Our target is an NlpC/P60 domain-containing protein from the bacterial family Alcaligenaceae, possibly a single domain of a longer chain.

Target sequence: MRFFNPAGSSVAMQRWHEKYVGLPYIPGSGDCAALAERVAREVFGKTIGLPAGHASTYREQAKQILELRDSYARKIDKPVDGCPVLLIGRGRLCHIGVMCWISNEWFVLHANQSFGAVTCERLRDLTRIHWKVENFYEWV

We began with a helical minibinder of 63 residues.

Starting sequence: QNLDLGFYYKMPEAKRYNIYKVVKYELEEGMTKKEIVEDLRKPLKELSKKQAESIADYVKAQQ

Co-folded model of the target and the binder:
Amino acid sequence: MRFFNPAGSSVAMQRWHEKYVGLPYIPGSGDCAALAERVAREVFGKTIGLPAGHASTYREQAKQILELRDSYARKIDKPVDGCPVLLIGRGRLCHIGVMCWISNEWFVLHANQSFGAVTCERLRDLTRIHWKVENFYEWV
Amino acid sequence: QNLDLGFYYKMPEAKRYNIYKVVKYELEEGMTKKEIVEDLRKPLKELSKKQAESIADYVKAQQ
Repeated sequence: MRFFNPAGSSVAMQRWHEKYVGLPYIPGSGDCAALAERVAREVFGKTIGLPAGHASTYREQAKQILELRDSYARKIDKPVDGCPVLLIGRGRLCHIGVMCWISNEWFVLHANQSFGAVTCERLRDLTRIHWKVENFYEWV
Repeated sequence: QNLDLGFYYKMPEAKRYNIYKVVKYELEEGMTKKEIVEDLRKPLKELSKKQAESIADYVKAQQ
């Protein structure tokens, strides 16, 4: 699979994830949800209206994410390009990413705190480092 | 100039892409090479200063 192009791509060859990859991570609750909402709005024309969130602990963050899931999303069996995905990590950490179909493989676009930026990683690489897909979703 | 990027091309493709895009963004924001190198080495502790400098020089040359 090839998605690295230092010379640039034609407009017809560009993927929507390129707009977001490399943007700085801004700490705070809802950063991962805010990115997913932004992609839905800017790329897919969907207005969701997520409430502003501010969580001071990972437990509060997880609770907030699950409440957003229950109120604004419906689970789907198979991923769709641009759909949110809920990932569960070690210590039951909750994280929201956006599914991205690149060159016949699923990637996850997400606000990556450890990297300090928005990154795009293969789903299988995330599962190898202990992030489990809880489910794929669609905004309602 | 002769850049040693062997270490960079041994990284998985997605990791190279993410690094490239972060450095590109920081160059576009007007960050200095020193600032970019420091910023890269925070999450990528395995990078030497020289390796981070080589990445920054490489990305700049591609612009």

The site on the target is rich in aromatic side chains and accessible backbone. Loops supply Phe3 and Phe4 near the amino terminus, the stretch from Val21 to Pro24, and Phe115. Strands contribute Phe107 and Thr119 through Arg122, while helices add His17, Glu18 and Asp125. The starting binder met this surface mainly through its second helix.

Nothing you will see was made or tested in a laboratory; the structures and binding effects are all predictions. Each candidate was built from, and compared with, the best design so far, which I'll call the baseline.

## Candidate 1: Lys21Gly

Let's start in the binder's second helix, where Lys21 hydrogen-bonded to the backbone of target Glu18 and lay against Val21. Changing it to glycine was expected to hurt badly. The binder could no longer be placed with confidence, probably because glycine offers no side chain for either contact, and it may also loosen the helix.

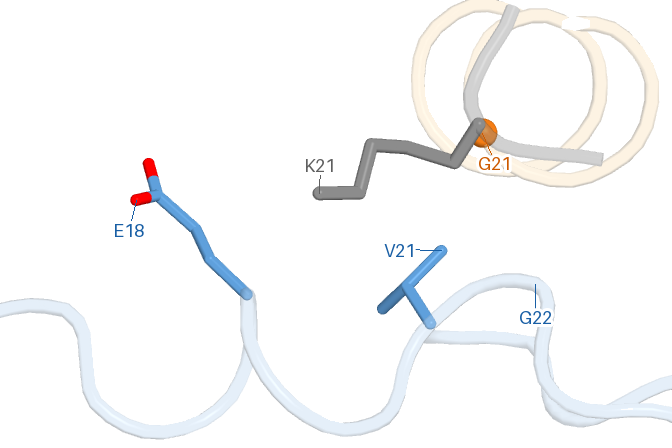
Lys21Gly, with the old side chain in gray, the new residue in orange, and target Glu18, Val21 and Gly22 in blue. The close-ups each come from a single predicted structure, whose polar contacts are dashed; the text goes by what most predictions agree on, which may be fewer bonds.

## Candidate 2: Ala14Val/Ala61Leu

Binder Ala14 touched target Phe3, while Ala61, in the fourth helix, had no lasting contact with the target. The double mutant was superior by the score and became the baseline. Val14 now met target Phe107 and Arg122, and binder Asn18 traded its contact with target Phe115 for a hydrogen bond to Glu121. Leu61 stayed out of the interface, so valine seems the likelier contributor, though the two were not separated.

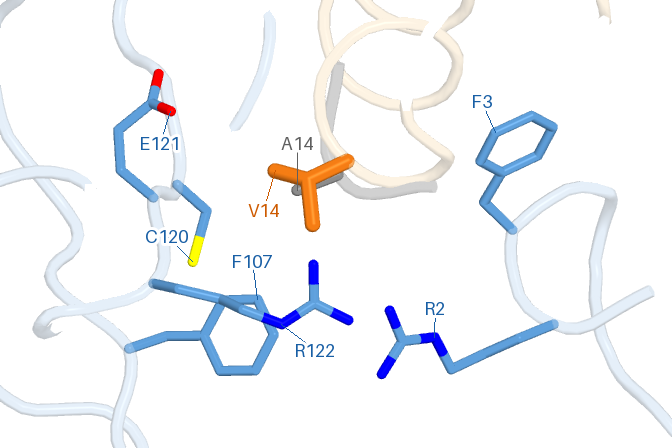
Ala14Val beside target Phe3, Phe107, Glu121 and Arg122.

## Candidate 3: Tyr25Thr/Pro43Tyr

Binder Tyr25 covered target Gly22, Leu23 and Pro24, and Pro43, in the third helix, rested on target Phe115. This pair came out inferior by the score and was dropped. Tyr43 spread across target Ser114, Phe115 and Gly116, but Thr25 reached only Gly22. Losing the ring at position 25 may have outweighed the new contacts, although either mutation could be responsible.

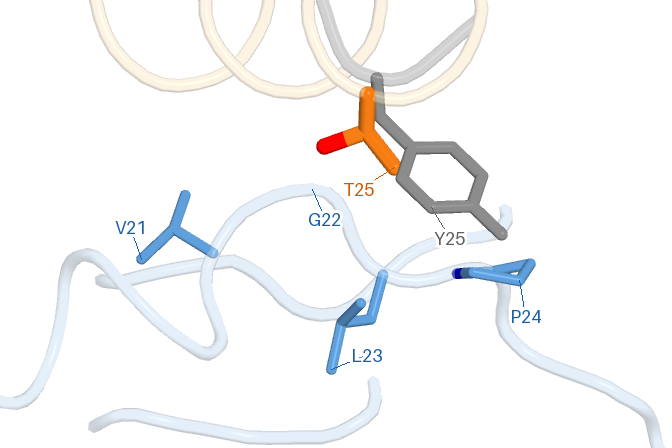
Tyr25Thr with target residues Val21 through Pro24.

## Candidate 4: Tyr58Trp

Tyr58, in the binder's fourth helix, made no consistent contact with the target. Tryptophan here was far inferior by the score, and no reliable complex emerged. The contacts don't explain this; perhaps the larger ring disturbed the binder's own fold.

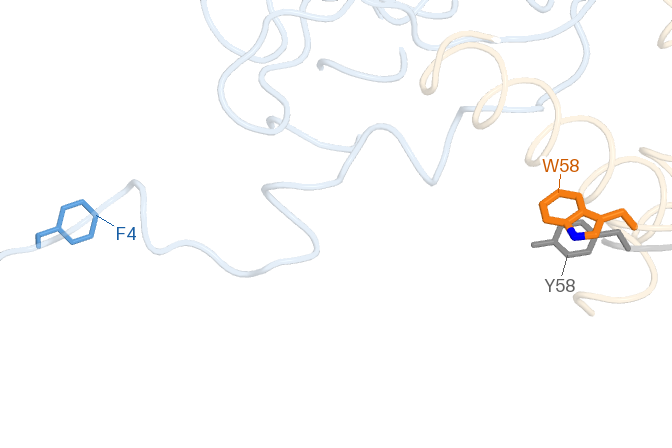
Tyr58Trp, shown with target Phe4.

## Candidate 5: Val14Tyr

Back at binder position 14, valine sat against target Phe107 and Arg122. Tyrosine was expected to help, and it entered the baseline. It kept both partners, added target Phe3 and Glu121, and hydrogen-bonded to Asp125. Meanwhile, binder Asn18 lost its bond to target Glu121, and binder Ile19 eased away from target Phe115. A ring spanning both Phe3 and Phe107, with a hydroxyl suited to an acidic partner, apparently more than covered those losses.

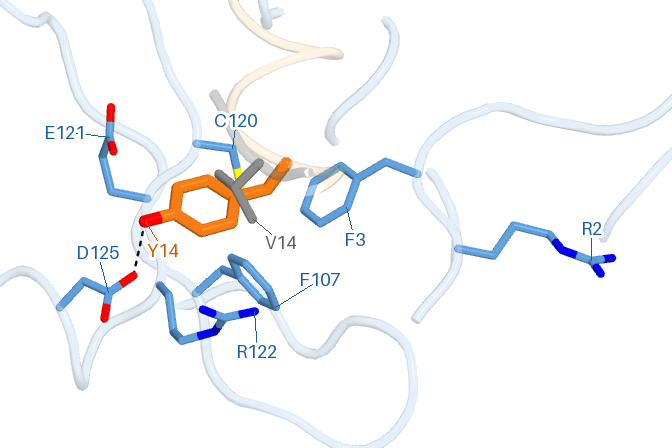
Val14Tyr among target Phe3, Phe107, Glu121, Arg122 and Asp125.

## Candidate 6: Arg16Gln

Binder Arg16 leaned on target Phe4 from the second helix. By the score, glutamine was far inferior. Yet it still touched Phe4, and although binder Glu13 stopped packing against target Phe3, new contacts appeared elsewhere. The contacts alone hardly explain so large a drop, but arginine's flat, charged tip may suit an aromatic ring better than a neutral amide does.

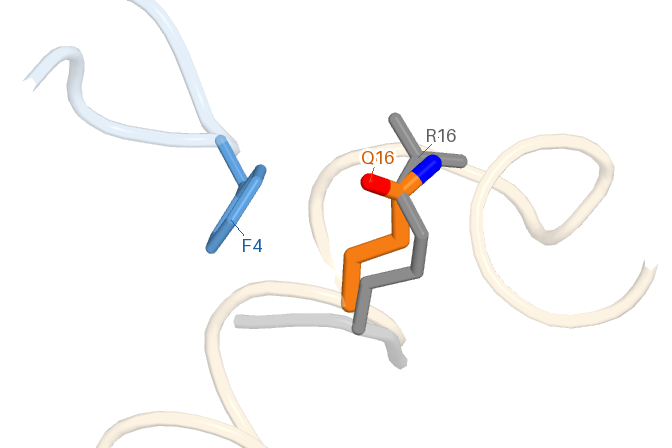
Arg16Gln next to target Phe4.

## Candidate 7: Glu13Lys

Now consider a charge reversal in the same helix. Binder Glu13 lay along target Met1 through Phe4 and hydrogen-bonded to the backbone of Phe3. Lysine was expected to hurt severely, leaving no dependable binding arrangement. A carboxylate can accept hydrogen bonds from backbone NH groups and lysine cannot, which is a likely explanation.

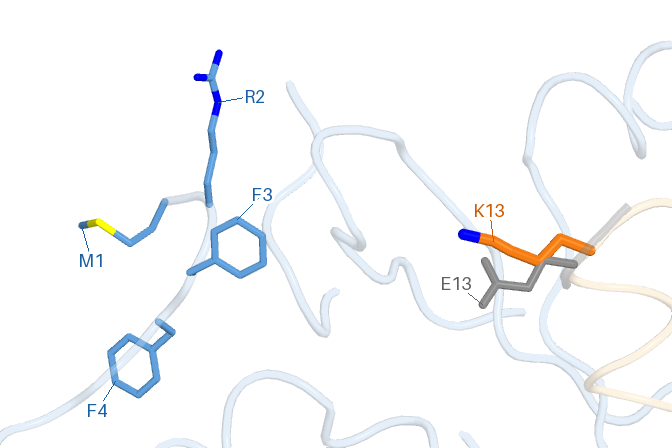
Glu13Lys alongside target Met1, Arg2, Phe3 and Phe4.

## Candidate 8: Pro43Lys

Binder Pro43, whose one partner was target Phe115, became lysine. The result was superior by the score, so it was carried forward. Lys43 kept that contact and added hydrogen bonds to the backbone of target Phe115 and Gly116. Lysine plausibly did two jobs, laying its hydrocarbon stem against the ring while its amino group reached the carbonyls. Binder Val22 lost touch with target Phe115, apparently an affordable cost.

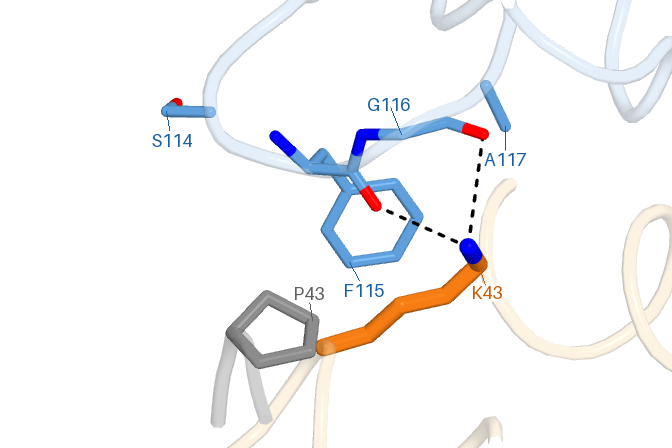
Pro43Lys with target Ser114, Phe115, Gly116 and Ala117.

## Candidate 9: Glu13Ser/Lys21Met

In this baseline, binder Glu13 hydrogen-bonded to the backbone of target Arg2, Phe3 and Phe4, and binder Lys21 still engaged target Glu18 and Val21. Replacing both gave a far inferior score. Ser13 held no stable contact, and Met21 kept Val21 without the bond to Glu18. Binder Tyr14 and Tyr17 also let go of target Phe3, as binder Arg16 did of Phe4. The backbone bonds may have supported the surrounding packing, but we can't divide the blame between the mutations.

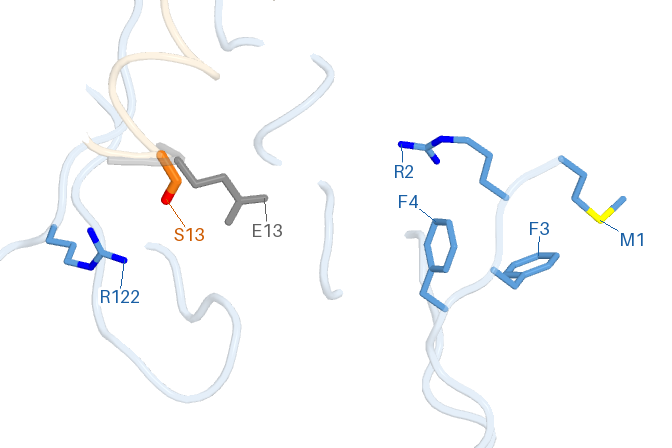
Glu13Ser near target Met1 through Phe4 and Arg122.

## Candidate 10: Lys21Leu

Here binder Lys21 alone, the partner of target Glu18 and Val21, became leucine. This was expected to hurt greatly, and the binder's placement became uncertain. Leucine is hydrophobic and comfortable in a helix, so flexibility is an unlikely cause. Like glycine and methionine, it lacks a side-chain hydrogen-bond donor, which suggests that the bond to Glu18 mattered.

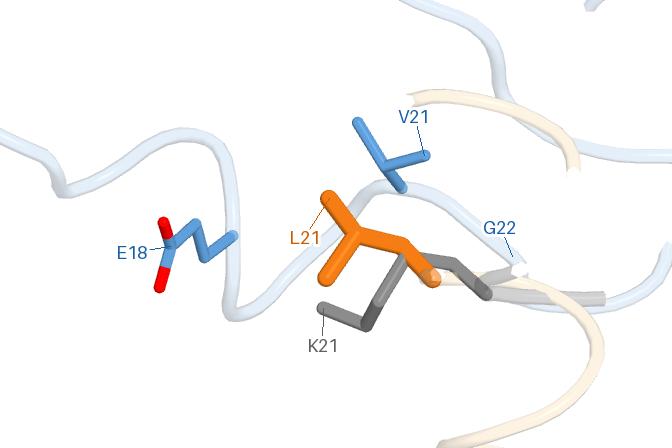
Lys21Leu beside target Glu18, Val21 and Gly22.

## Candidate 11: Ser48Thr

Ser48 sat in a binder loop with no regular target partner. Threonine left the score essentially level, and the baseline stood. It too stayed clear of the target, presumably leaving room for the extra methyl group. Binder Lys43 lost its bond to target Gly116, with little apparent consequence.

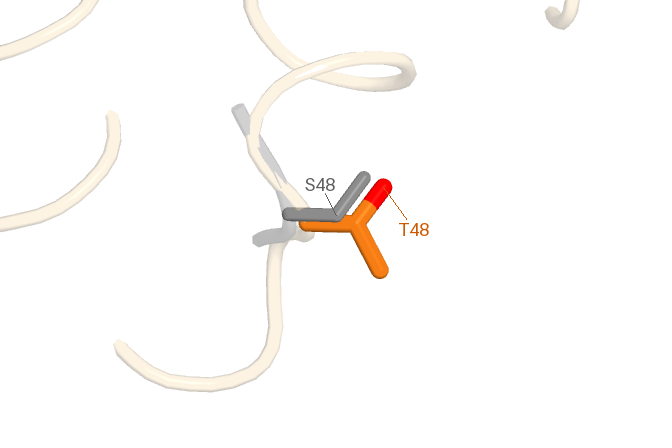
Ser48Thr, with no target residue near enough to be drawn.

## Candidate 12: Glu13Asn/Tyr20Arg

Binder Glu13 held the target backbone from Arg2 to Phe4, and binder Tyr20 also touched Phe4. Together, these mutations were far inferior by the score. Neither new residue kept a steady contact, and binder Tyr14, Arg16 and Tyr17 again lost their hold on target Phe3 or Phe4. The resemblance to Candidate 9 points toward the shorter, neutral residue at position 13, though Arg20 may have contributed.

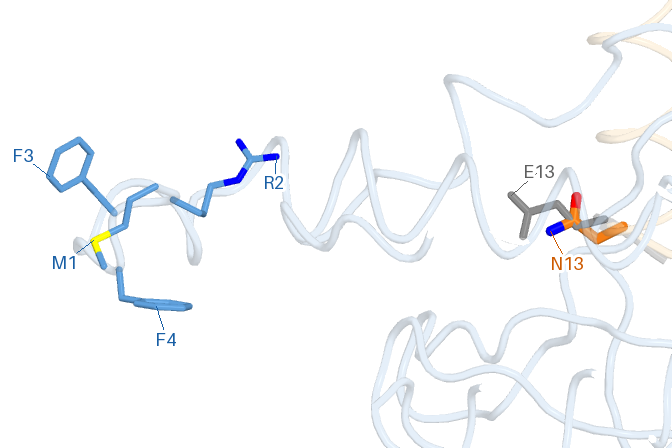
Glu13Asn with target residues Met1 through Phe4.

## Candidate 13: Ile19Ala

Ile19, in the binder's second helix, only grazed target Phe115. Trimming it to alanine was expected to hurt a great deal. Ala19 had no lasting target contact, and the interface shifted: binder Glu13 gained a salt bridge to target Arg122 but lost its backbone bond to Phe3 and its packing against Arg2 and Phe3. Isoleucine may have braced the helix within the binder, keeping other side chains aligned.

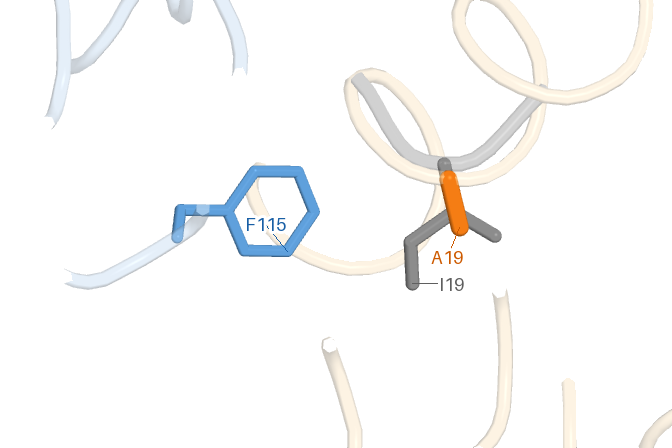
Ile19Ala, shown with target Phe115.

## Candidate 14: Tyr14Val/Asn18His

Binder Tyr14 bridged target Phe3, Phe107, Glu121, Arg122 and Asp125, while binder Asn18 touched target Thr119 and bonded to the backbone of Cys120. The score put this candidate below the baseline. His18 kept asparagine's contacts and added target Phe115 and Glu121, but Val14 merely brushed Phe107, Cys120 and Arg122. Binder Lys43 also lost its bond to target Phe115. Given Candidate 5, losing tyrosine was the likely cost; histidine's own effect remained unknown.

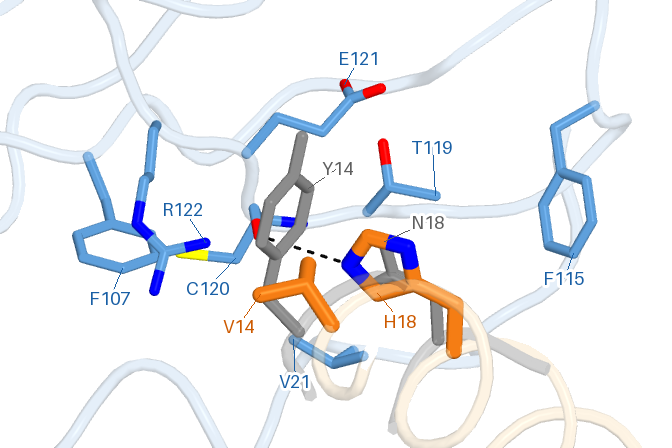
Tyr14Val/Asn18His amid target Phe107, Phe115 and Thr119 through Arg122.

## Candidate 15: Arg16His

Binder Arg16, lying against target Phe4, was exchanged for histidine. The candidate was inferior by a wide margin in the score, with no trustworthy placement on the target. Like glutamine, histidine is shorter than arginine and usually uncharged, so reach or positive charge may be what this position needed.

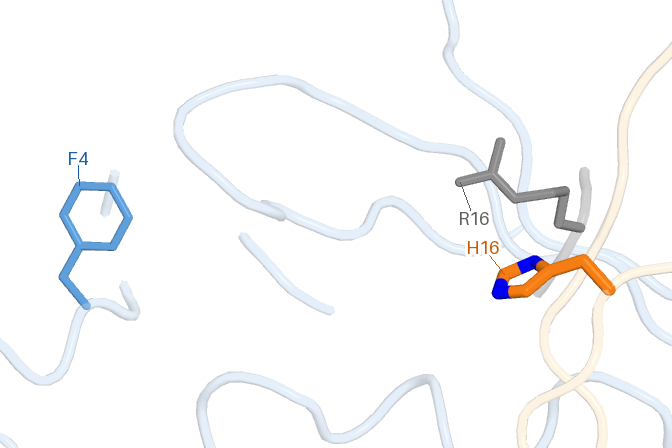
Arg16His beside target Phe4.

## Candidate 16: Glu13Leu

Binder Glu13 both packed against and hydrogen-bonded to target Arg2, Phe3 and Phe4. Leucine in its place was expected to hurt heavily. It made only glancing contact with Phe4. Even beside two aromatic rings, a hydrophobic side chain apparently could not stand in for a carboxylate bonded to the backbone.

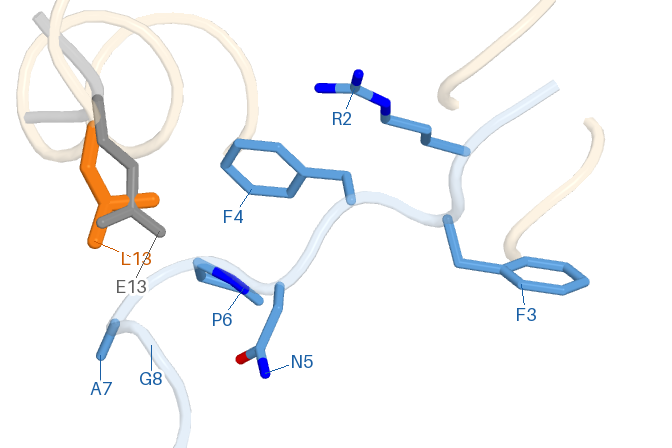
Glu13Leu along target residues Arg2 through Gly8.

## Candidate 17: Tyr20Phe

Binder Tyr20 rested against target Phe4, and this mutation removed its hydroxyl. The change was expected neither to help nor to hurt appreciably, so tyrosine stayed. Phe20 preserved the contact, suggesting that the ring was the useful part.

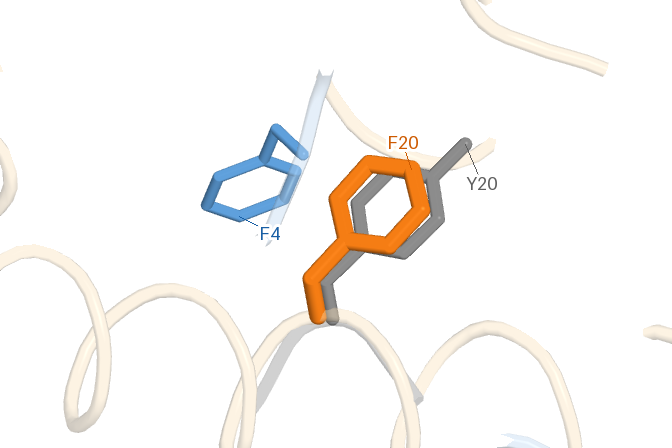
Tyr20Phe next to target Phe4.

## What the predictions favor

The best design overall was Candidate 8, carrying Ala14Tyr/Pro43Lys/Ala61Leu relative to the start. It was far superior to the starting design by the score, and its interface was predicted with confidence.

Final sequence: QNLDLGFYYKMPEYKRYNIYKVVKYELEEGMTKKEIVEDLRKKLKELSKKQAESIADYVKLQQ

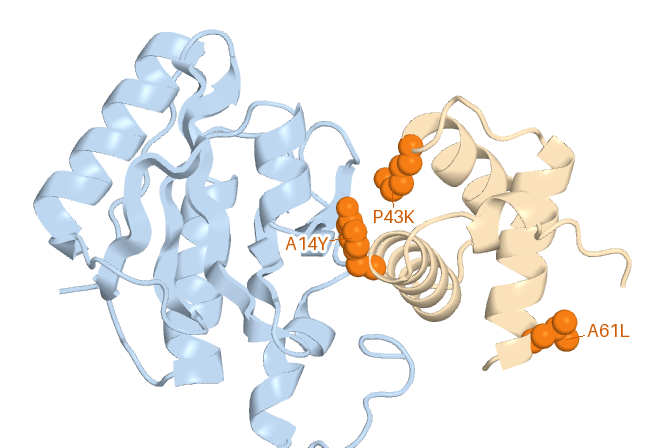
The final complex, with the target in pale blue, the binder in pale orange, and side chains that differ from the start as orange spheres.

So what does this target want? The predictions favor polar side chains that reach its backbone: binder Glu13 for target Arg2 through Phe4, Lys21 for target Glu18, and Lys43 for target Phe115 and Gly116. Binder Asn18 bonded similarly to target Cys120, though it was never varied alone.

Around those bonds, they favor aromatic packing. Tyrosine at binder position 14 linked target Phe3 and Phe107 while bonding to Asp125. Target Phe4 was best served by arginine at binder position 16, with either tyrosine or phenylalanine at 20. Binder Tyr17, Tyr25 and Leu44 covered hydrophobic residues in the target's loops, although their individual contributions were not isolated.

The predictions argue against shortening, neutralizing or reversing the charge of binder Glu13, removing the hydrogen-bond donor at 21, or shortening Arg16. They also disfavor trimming Ile19 or enlarging Tyr58, a reminder that binder residues with little or no target contact may still hold an interface in shape.